Side-chain swaps in a nanobody against Gilvibacter Hcp

The surface covered by this nanobody was a largely hydrophobic stretch of beta sheet, bordered by loops and strand edges rich in polar and acidic side chains. It belongs to the target, the type VI secretion system needle protein Hcp from Gilvibacter. Nothing was tested at the bench, so all the structures and binding effects here came from computation.

The target sequence, which may be one domain of the protein, was: MFGQDMPADSVKFPDDFFGRYTGMLTIDNGSNVQEIEMSFELSVTDTLGVYNYVLGYQGQAPREYLLKTVDAVKGLYQVDEQNDIVLDARLVGQTLISIFEVQGNLITTREEFFTDGRMIFEITMVQTDKPEISGGTSEEIPEVKSYPVRVVQRAYLTRRD

The starting nanobody was: QVQLQESGGGLVQAGGSLRLSCAASGSNLKKLQVGWYRQAPGKQREFVAISTARGNKYAGSVKGRFTISRDNAKNTVYLQMNSLEPEDTAVYYCNVVPAFLSYWGQGTQVTVSA

In silico complex, binder last:
Amino acid sequence: MFGQDMPADSVKFPDDFFGRYTGMLTIDNGSNVQEIEMSFELSVTDTLGVYNYVLGYQGQAPREYLLKTVDAVKGLYQVDEQNDIVLDARLVGQTLISIFEVQGNLITTREEFFTDGRMIFEITMVQTDKPEISGGTSEEIPEVKSYPVRVVQRAYLTRRD
Amino acid sequence: QVQLQESGGGLVQAGGSLRLSCAASGSNLKKLQVGWYRQAPGKQREFVAISTARGNKYAGSVKGRFTISRDNAKNTVYLQMNSLEPEDTAVYYCNVVPAFLSYWGQGTQVTVSA
Repeated sequence: MFGQDMPADSVKFPDDFFGRYTGMLTIDNGSNVQEIEMSFELSVTDTLGVYNYVLGYQGQAPREYLLKTVDAVKGLYQVDEQNDIVLDARLVGQTLISIFEVQGNLITTREEFFTDGRMIFEITMVQTDKPEISGGTSEEIPEVKSYPVRVVQRAYLTRRD
Repeated sequence: QVQLQESGGGLVQAGGSLRLSCAASGSNLKKLQVGWYRQAPGKQREFVAISTARGNKYAGSVKGRFTISRDNAKNTVYLQMNSLEPEDTAVYYCNVVPAFLSYWGQGTQVTVSA
């Protein structure tokens, strides 16, 4: 059968999603909900397969990273913070996903792009040293470590001129 | 954990100079994006300067008067503030943002008298 003959048959990542996206980021830590202005930018550089990946948060200087192609056929990318931190990323459909651990935090980032100029930006954070343990009561019931979700950040962003 | 400590604030007359320091423990600042921000009473925290792998950037109100620099051997980032004006009076903070985390120092007070 055909692979994906989507709009995605004509969709090229990241080319079809270049631009600056803006909106409100909701930060929910379970006790408090905060909203701040956010931007996300994806744009070309002078280097083939390397793109600007820029995060803007209200009142802060932009975080200027690079999105680097590793294997476009397999959807493999890297977010290079240009500070020796390199985060693996995988494109699944039109969603770029990273999972990484830093200083006791397990973080998932998710950027879902739509062909109509929208995107959803999401971060989920858990503490790796604080699992809740259950199961393990018999050979048929395995032990499970469950990590309570500590923070969810989510923004619905729209591409602007 | 990363811990940041600002120092070098104080009282200075208009036209004077101060050098702020941001010292880190628990992380190497060498290639990190290190930002300086300030907050005056009753105002929101605002961007002052940032040092990145691609170079340094400054808020328009401080460009030409303030200079950010680094001493990697001391794991310290500096903000040299010249030609200080009373409107530069604020608590100054340094900040780093590795891997979607954000760390702030406790702040150092800068007071510029007329």

Numbering runs sequentially along each chain and follows no antibody scheme. In the starting model, the binder's CDR3 lay across the sheet, with its Phe100 among target Leu55, Leu87, Thr109, Ile123 and the target's own Phe100. CDR1 met the target loop carrying Asn83 and Asp84, CDR2 faced target Glu64, and framework residues covered target Gln60 and Ala61. Every swap below was in the binder, and each variant was compared with the baseline, meaning the best design up to that point.

In the Ile50Phe + Val97Gly variant, predicted recognition of the target was poorer than in the baseline. Phe50 in CDR2 rested against target Ala61, as the isoleucine had. In CDR3, Val97 had leaned on target Arg63, whereas Gly97 hydrogen bonded to it through the backbone. Binder Phe100 also reached target Tyr65 and Phe121, while binder Ala99 lost target Ile85. These contacts did not explain the loss, and this variant alone could not show which swap caused it.

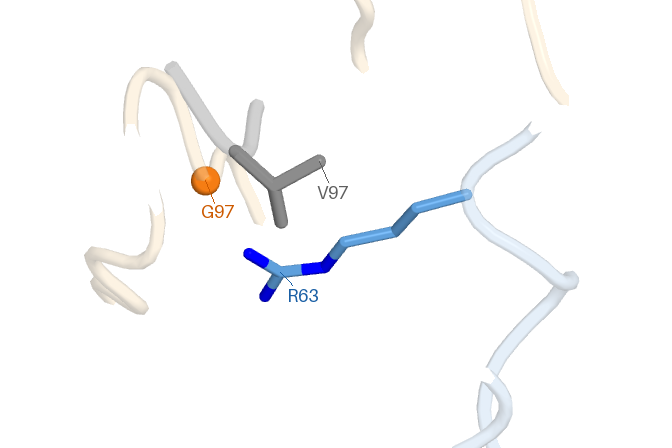
Val97Gly beside target Arg63, with the old side chain in gray, the new one in orange and target residues in blue. The close-ups each come from a single predicted structure, whose polar contacts are dashed; a bond that most other predictions lack is treated as absent in the text.

Compared with the baseline, the binder carrying Tyr103Thr showed a large loss of predicted affinity. This CDR3 tyrosine had hydrogen bonded to target Gln103, and with threonine the binder could no longer be placed reliably on the target. Threonine has a hydroxyl too, but holds it close to the backbone, so the reach or bulk of the ring probably mattered.

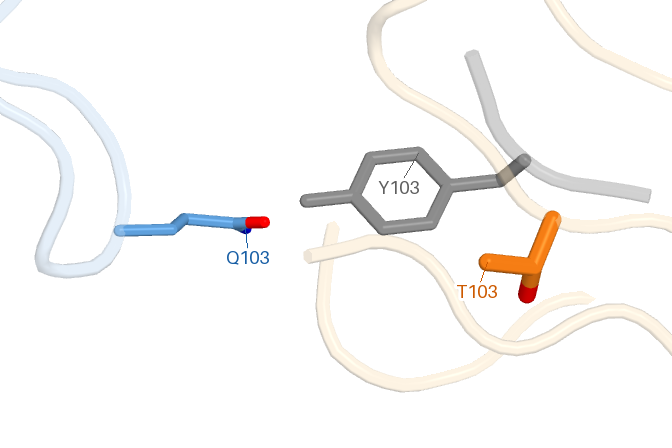
Tyr103Thr near target Gln103, with the variant overlaid on the earlier design's pose.

The binder bearing Leu32Ile was predicted to perform like the baseline. Either side chain at this CDR1 position lay against target Asn83, and an added contact between binder Leu101 and target Ile107 brought no clear benefit. The spot seemed indifferent to where a side chain of this size branched.

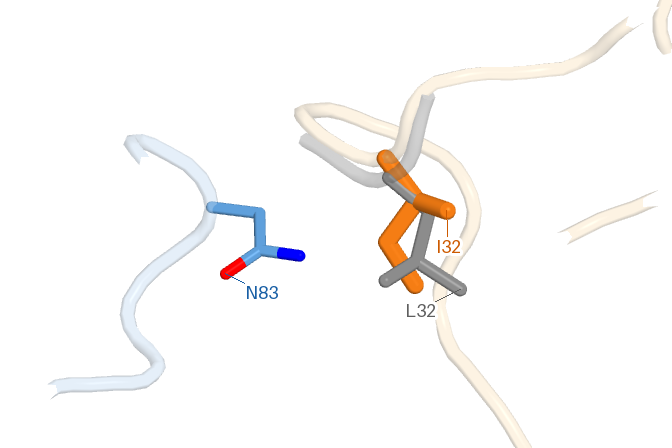
Leu32Ile next to target Asn83.

Computed binding strength for the Arg54Asn variant seemed level with the baseline. Arg54 in CDR2 had formed a salt bridge with target Glu64, and the asparagine hydrogen bonded to the same carboxylate. The charge was apparently dispensable, perhaps because binder Lys57 also paired with Glu64.

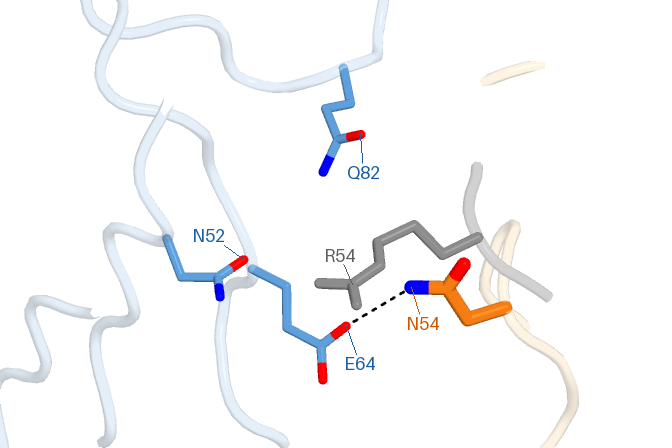
Arg54Asn with target Asn52, Glu64 and Gln82.

In the Lys31Tyr variant, modelled recognition of the target was poorer than in the baseline. Lys31 in CDR1 had lain along target Asn83 and Asp84 and made a salt bridge with the aspartate. Tyrosine covered the same residues but could not supply the charge. New contacts from binder Phe100 to target Tyr65 and from binder Leu101 to target Ile107 did not compensate, which suggested that this salt bridge was worth keeping.

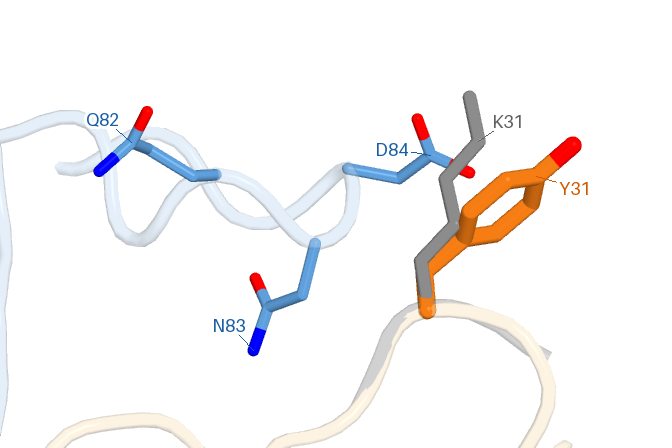
Lys31Tyr with target Gln82, Asn83 and Asp84.

Relative to the baseline, the binder carrying Arg54Tyr showed essentially no change in expected affinity. The salt bridge to target Glu64 went, the ring settled against target Gln82, and binder Phe100 picked up target Tyr65. Together with the asparagine result, this suggested that position 54 could serve about equally well through a charge pair, a hydrogen bond or simple surface contact.

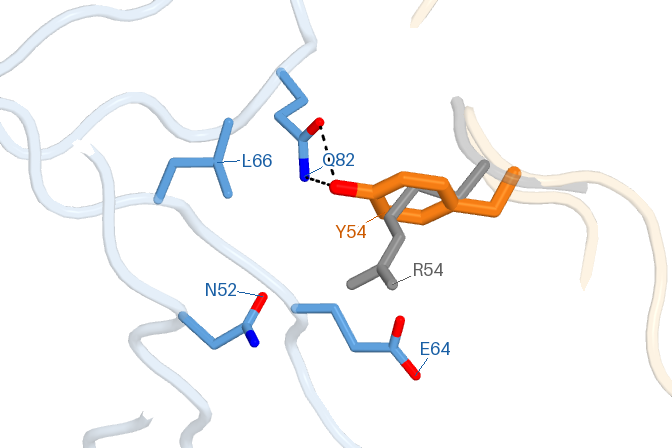
Arg54Tyr with target Asn52, Glu64, Leu66 and Gln82.

The binder bearing Leu32Ile + Tyr103Ala underperformed the baseline by a wide margin in the predictions. No trustworthy complex emerged, so there were no new contacts to set against the old ones with target Asn83 and Gln103. Since Leu32Ile had been neutral alone, the likely cause was Tyr103Ala, which removed both the ring and the hydroxyl that had bonded to target Gln103. That agreed with the threonine result.

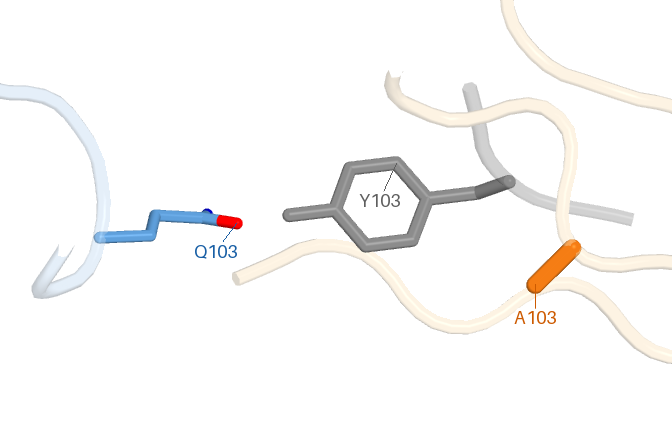
Tyr103Ala near target Gln103, with the variant superimposed on the earlier design's pose.

Predicted binding strength for the Val97Gly variant was far higher than for the baseline, and it became the new baseline. The valine's side-chain contact with target Arg63 again gave way to a backbone hydrogen bond. Binder Ser27 gained a hydrogen bond to target Gln103, binder Tyr37 reached target Gly59, and binder Phe100 reached target Tyr53. Binder Ala99 lost target Ile85, and binder Lys31 lay less snugly against target Asp84.

Removing a branched side chain plausibly let the CDR3 backbone approach Arg63 and seat the loop better. The result also pointed to Ile50Phe as the liability in the earlier pair, where the same glycine had been present.

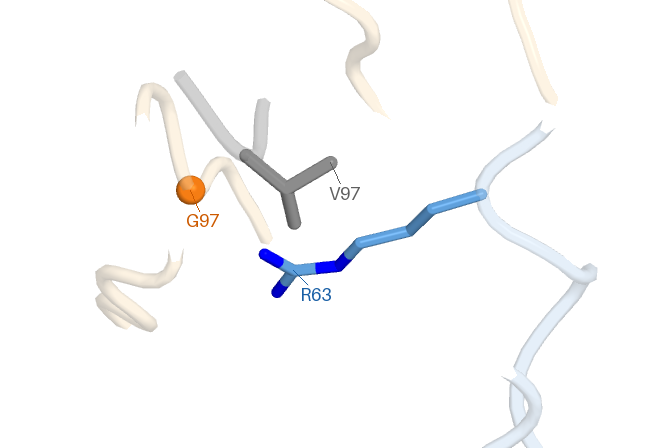
Val97Gly and target Arg63.

In the Ile50Phe + Ser102Trp variant, computed recognition of the target was much poorer than in the new baseline. Phe50 still sat on target Ala61. Ser102 in CDR3 had only grazed target Arg63, whereas the tryptophan spread over target Ile27, Ile36 and Tyr57. Meanwhile, binder Phe47 lost a backbone hydrogen bond to target Gly59, and binder Arg54 lost its contact with target Gln82. The added bulk may have shifted the binder, but with Phe50 already suspect, the tryptophan's own effect remained unknown.

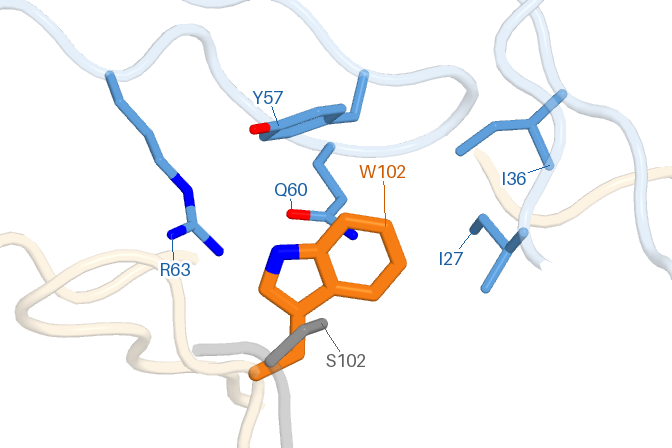
Ser102Trp with target Ile27, Ile36, Tyr57, Gln60 and Arg63.

Against the baseline, the binder carrying Ile50Val + Lys57His showed a steep loss of predicted affinity. Val50 kept the contact with target Ala61, but His57 in CDR2 found no stable partner where the lysine had made a salt bridge with target Glu64. Binder Arg54 shifted its packing from target Gln82 to Glu64, and binder Leu101 lost target Met125. Histidine is shorter than lysine and mostly neutral, so the broken charge pair was a reasonable explanation, although the valine could have contributed.

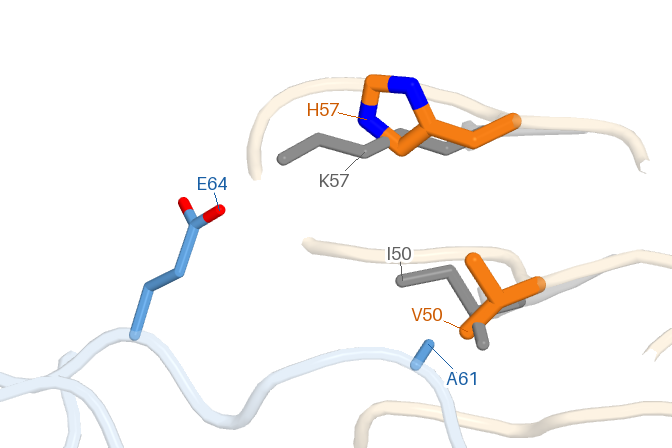
Ile50Val + Lys57His with target Ala61 and Glu64.

The binder bearing Pro98Asn was predicted to fall far short of the baseline. Pro98 in CDR3 had made only glancing contact with target Glu81, Ile85 and Gln103, yet with asparagine the model found no dependable binding arrangement. Those light contacts hardly explained so large an effect. A small polar side chain may have suited the partly greasy surroundings badly, or left the loop next to Gly97 poorly supported.

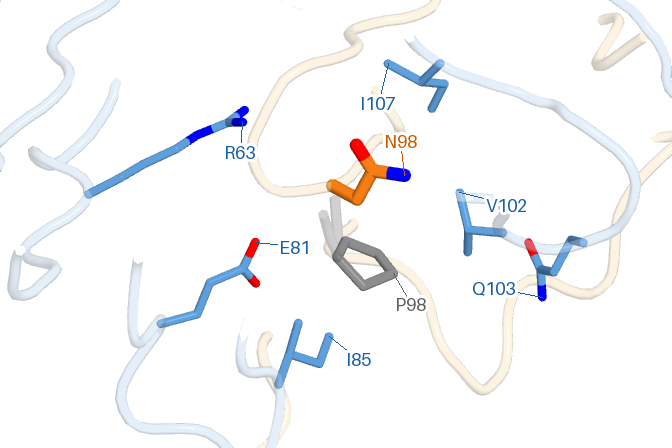
Pro98Asn with target Arg63, Glu81, Ile85, Val102, Gln103 and Ile107.

Modelled binding strength for the Leu32Phe + Leu101Gly variant was far lower than for the baseline, and its placement on the target was uncertain. Leu32 had merely brushed target Asn83 and Ile85. Leu101 in CDR3 had nestled against target Val102, Asn105, Ile107 and Met125 while its backbone hydrogen bonded to target Arg63. Stripping that side chain from a mostly hydrophobic patch looked the likelier cause, but neither swap was tried alone.

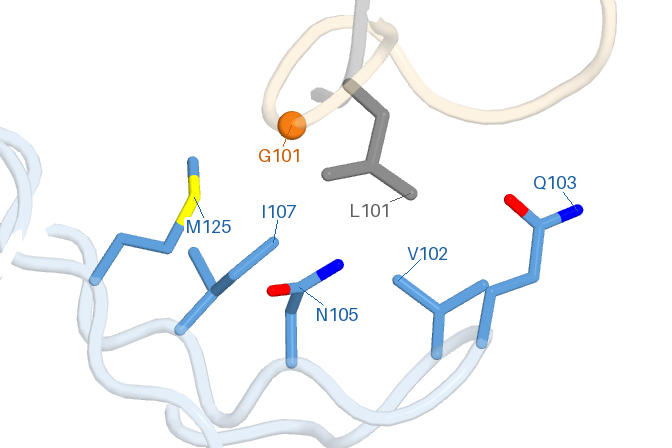
Leu101Gly with target Val102, Gln103, Asn105, Ile107 and Met125.

In the Ile50Val + Arg54Phe variant, expected recognition of the target was poorer than in the baseline. Val50 stayed on target Ala61, while Phe54 kept the arginine's contact with target Gln82 but lacked its salt bridge to Glu64. Binder Gln33 gained a hydrogen bond to the backbone of target Pro62. Position 54 had tolerated uncharged residues before, which cast some suspicion on the valine. However, those variants predated Gly97, and both had kept a polar group that phenylalanine lacks.

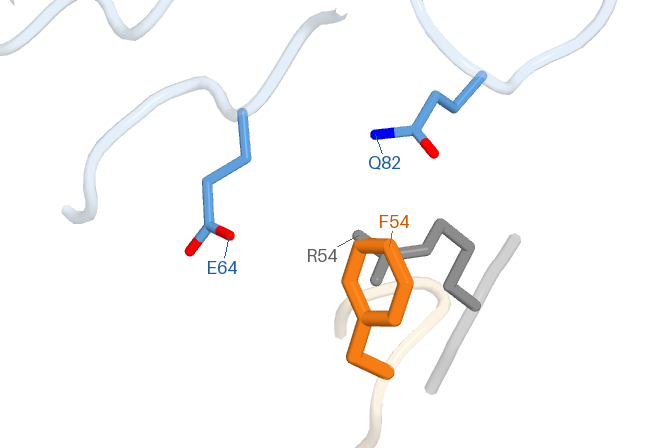
Arg54Phe with target Glu64 and Gln82.

Compared with the baseline, the binder carrying Ala99Ser + Phe100Tyr showed a gain in predicted affinity, and both swaps were carried forward. Ser99 kept the alanine's backbone hydrogen bond to target Glu81 and its contacts with target Phe100 and Val102, and added a side-chain hydrogen bond to Glu81. Tyr100 stayed in the hydrophobic pocket and hydrogen bonded to target Tyr53, though it no longer touched target Tyr65. Binder Phe47 lost its backbone bond to target Gly59. Each new hydroxyl had found a partner while preserving most of the old fit, which plausibly explained the gain, but their separate shares were unknown.

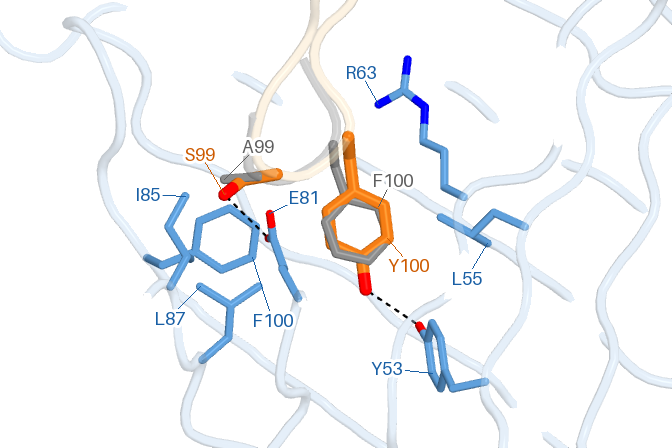
Ala99Ser + Phe100Tyr with target Tyr53, Leu55, Arg63, Glu81, Ile85, Leu87 and Phe100.

The binder bearing Gly55Arg + Pro98Phe outperformed that baseline in the predictions, so these swaps were kept too. Gly55 in CDR2 had made no lasting contact, whereas the arginine formed a salt bridge with target Glu64. Phe98 lay firmly against target Ile85, Val102 and Gln103, which the proline had only skimmed. Target Gln103 exchanged its hydrogen bond with binder Ser27 for bonds to the backbone of binder Val2 and Gly26, and binder Gly97 lost its bond to target Arg63.

Either swap could have driven the gain. Still, proline was evidently not essential at position 98, and the contrast with asparagine suggested a preference for a nonpolar side chain there.

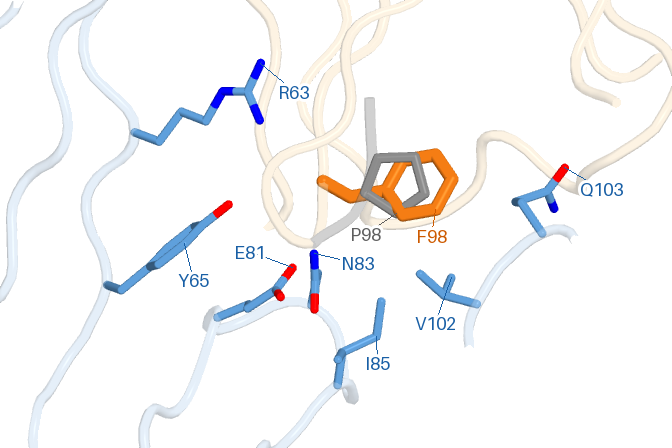
Pro98Phe with target Arg63, Tyr65, Glu81, Asn83, Ile85, Val102 and Gln103.

The best design overall therefore carried Gly55Arg + Val97Gly + Pro98Phe + Ala99Ser + Phe100Tyr. It was predicted to bind far better than the start, with a confidently modelled interface.

Its sequence was: QVQLQESGGGLVQAGGSLRLSCAASGSNLKKLQVGWYRQAPGKQREFVAISTARRNKYAGSVKGRFTISRDNAKNTVYLQMNSLEPEDTAVYYCNVGFSYLSYWGQGTQVTVSA

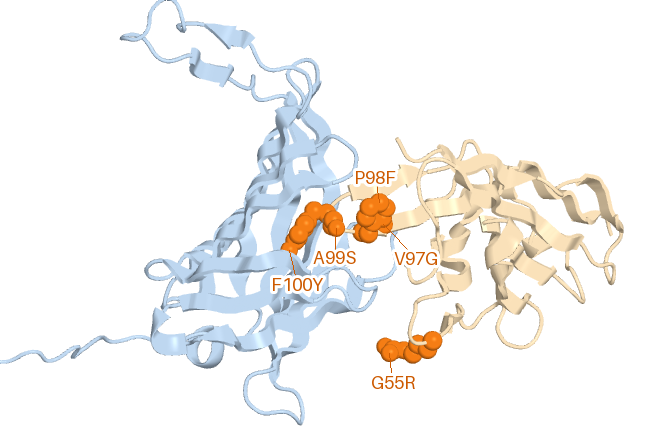
The whole final complex, with the target in pale blue, the binder in pale orange and side chains that differ from the start as orange spheres.

Taken together, the predictions favored a CDR3 fitted closely to the sheet. That meant an aromatic ring at binder position 100, in the pocket lined by target Tyr53, Leu55, Leu87, Phe100, Phe121 and Ile123, and leucine at 101 against target Val102, Ile107 and Met125. Glycine at 97 was the only swap predicted to help on its own. The hydroxyls of binder Ser99 and Tyr100, aimed at target Glu81 and Tyr53, were favored as a pair, as was Phe98 over target Ile85 and Val102 together with Arg55.

Around the rim, the predictions favored positive charge on the binder, with Lys31 facing target Asp84 and Lys57 and Arg55 facing target Glu64. Position 54 was more forgiving, and position 32 accepted leucine or isoleucine. They also favored keeping binder Ile50 on target Ala61, since every variant that changed it lost ground, though always alongside another swap. They argued against shrinking binder Tyr103, even though its bond to target Gln103 was not among the final contacts, and against asparagine at 98 or tyrosine at 31. Glycine at 101, histidine at 57 and tryptophan at 102 appeared only in losing pairs, so the case for avoiding them was less certain.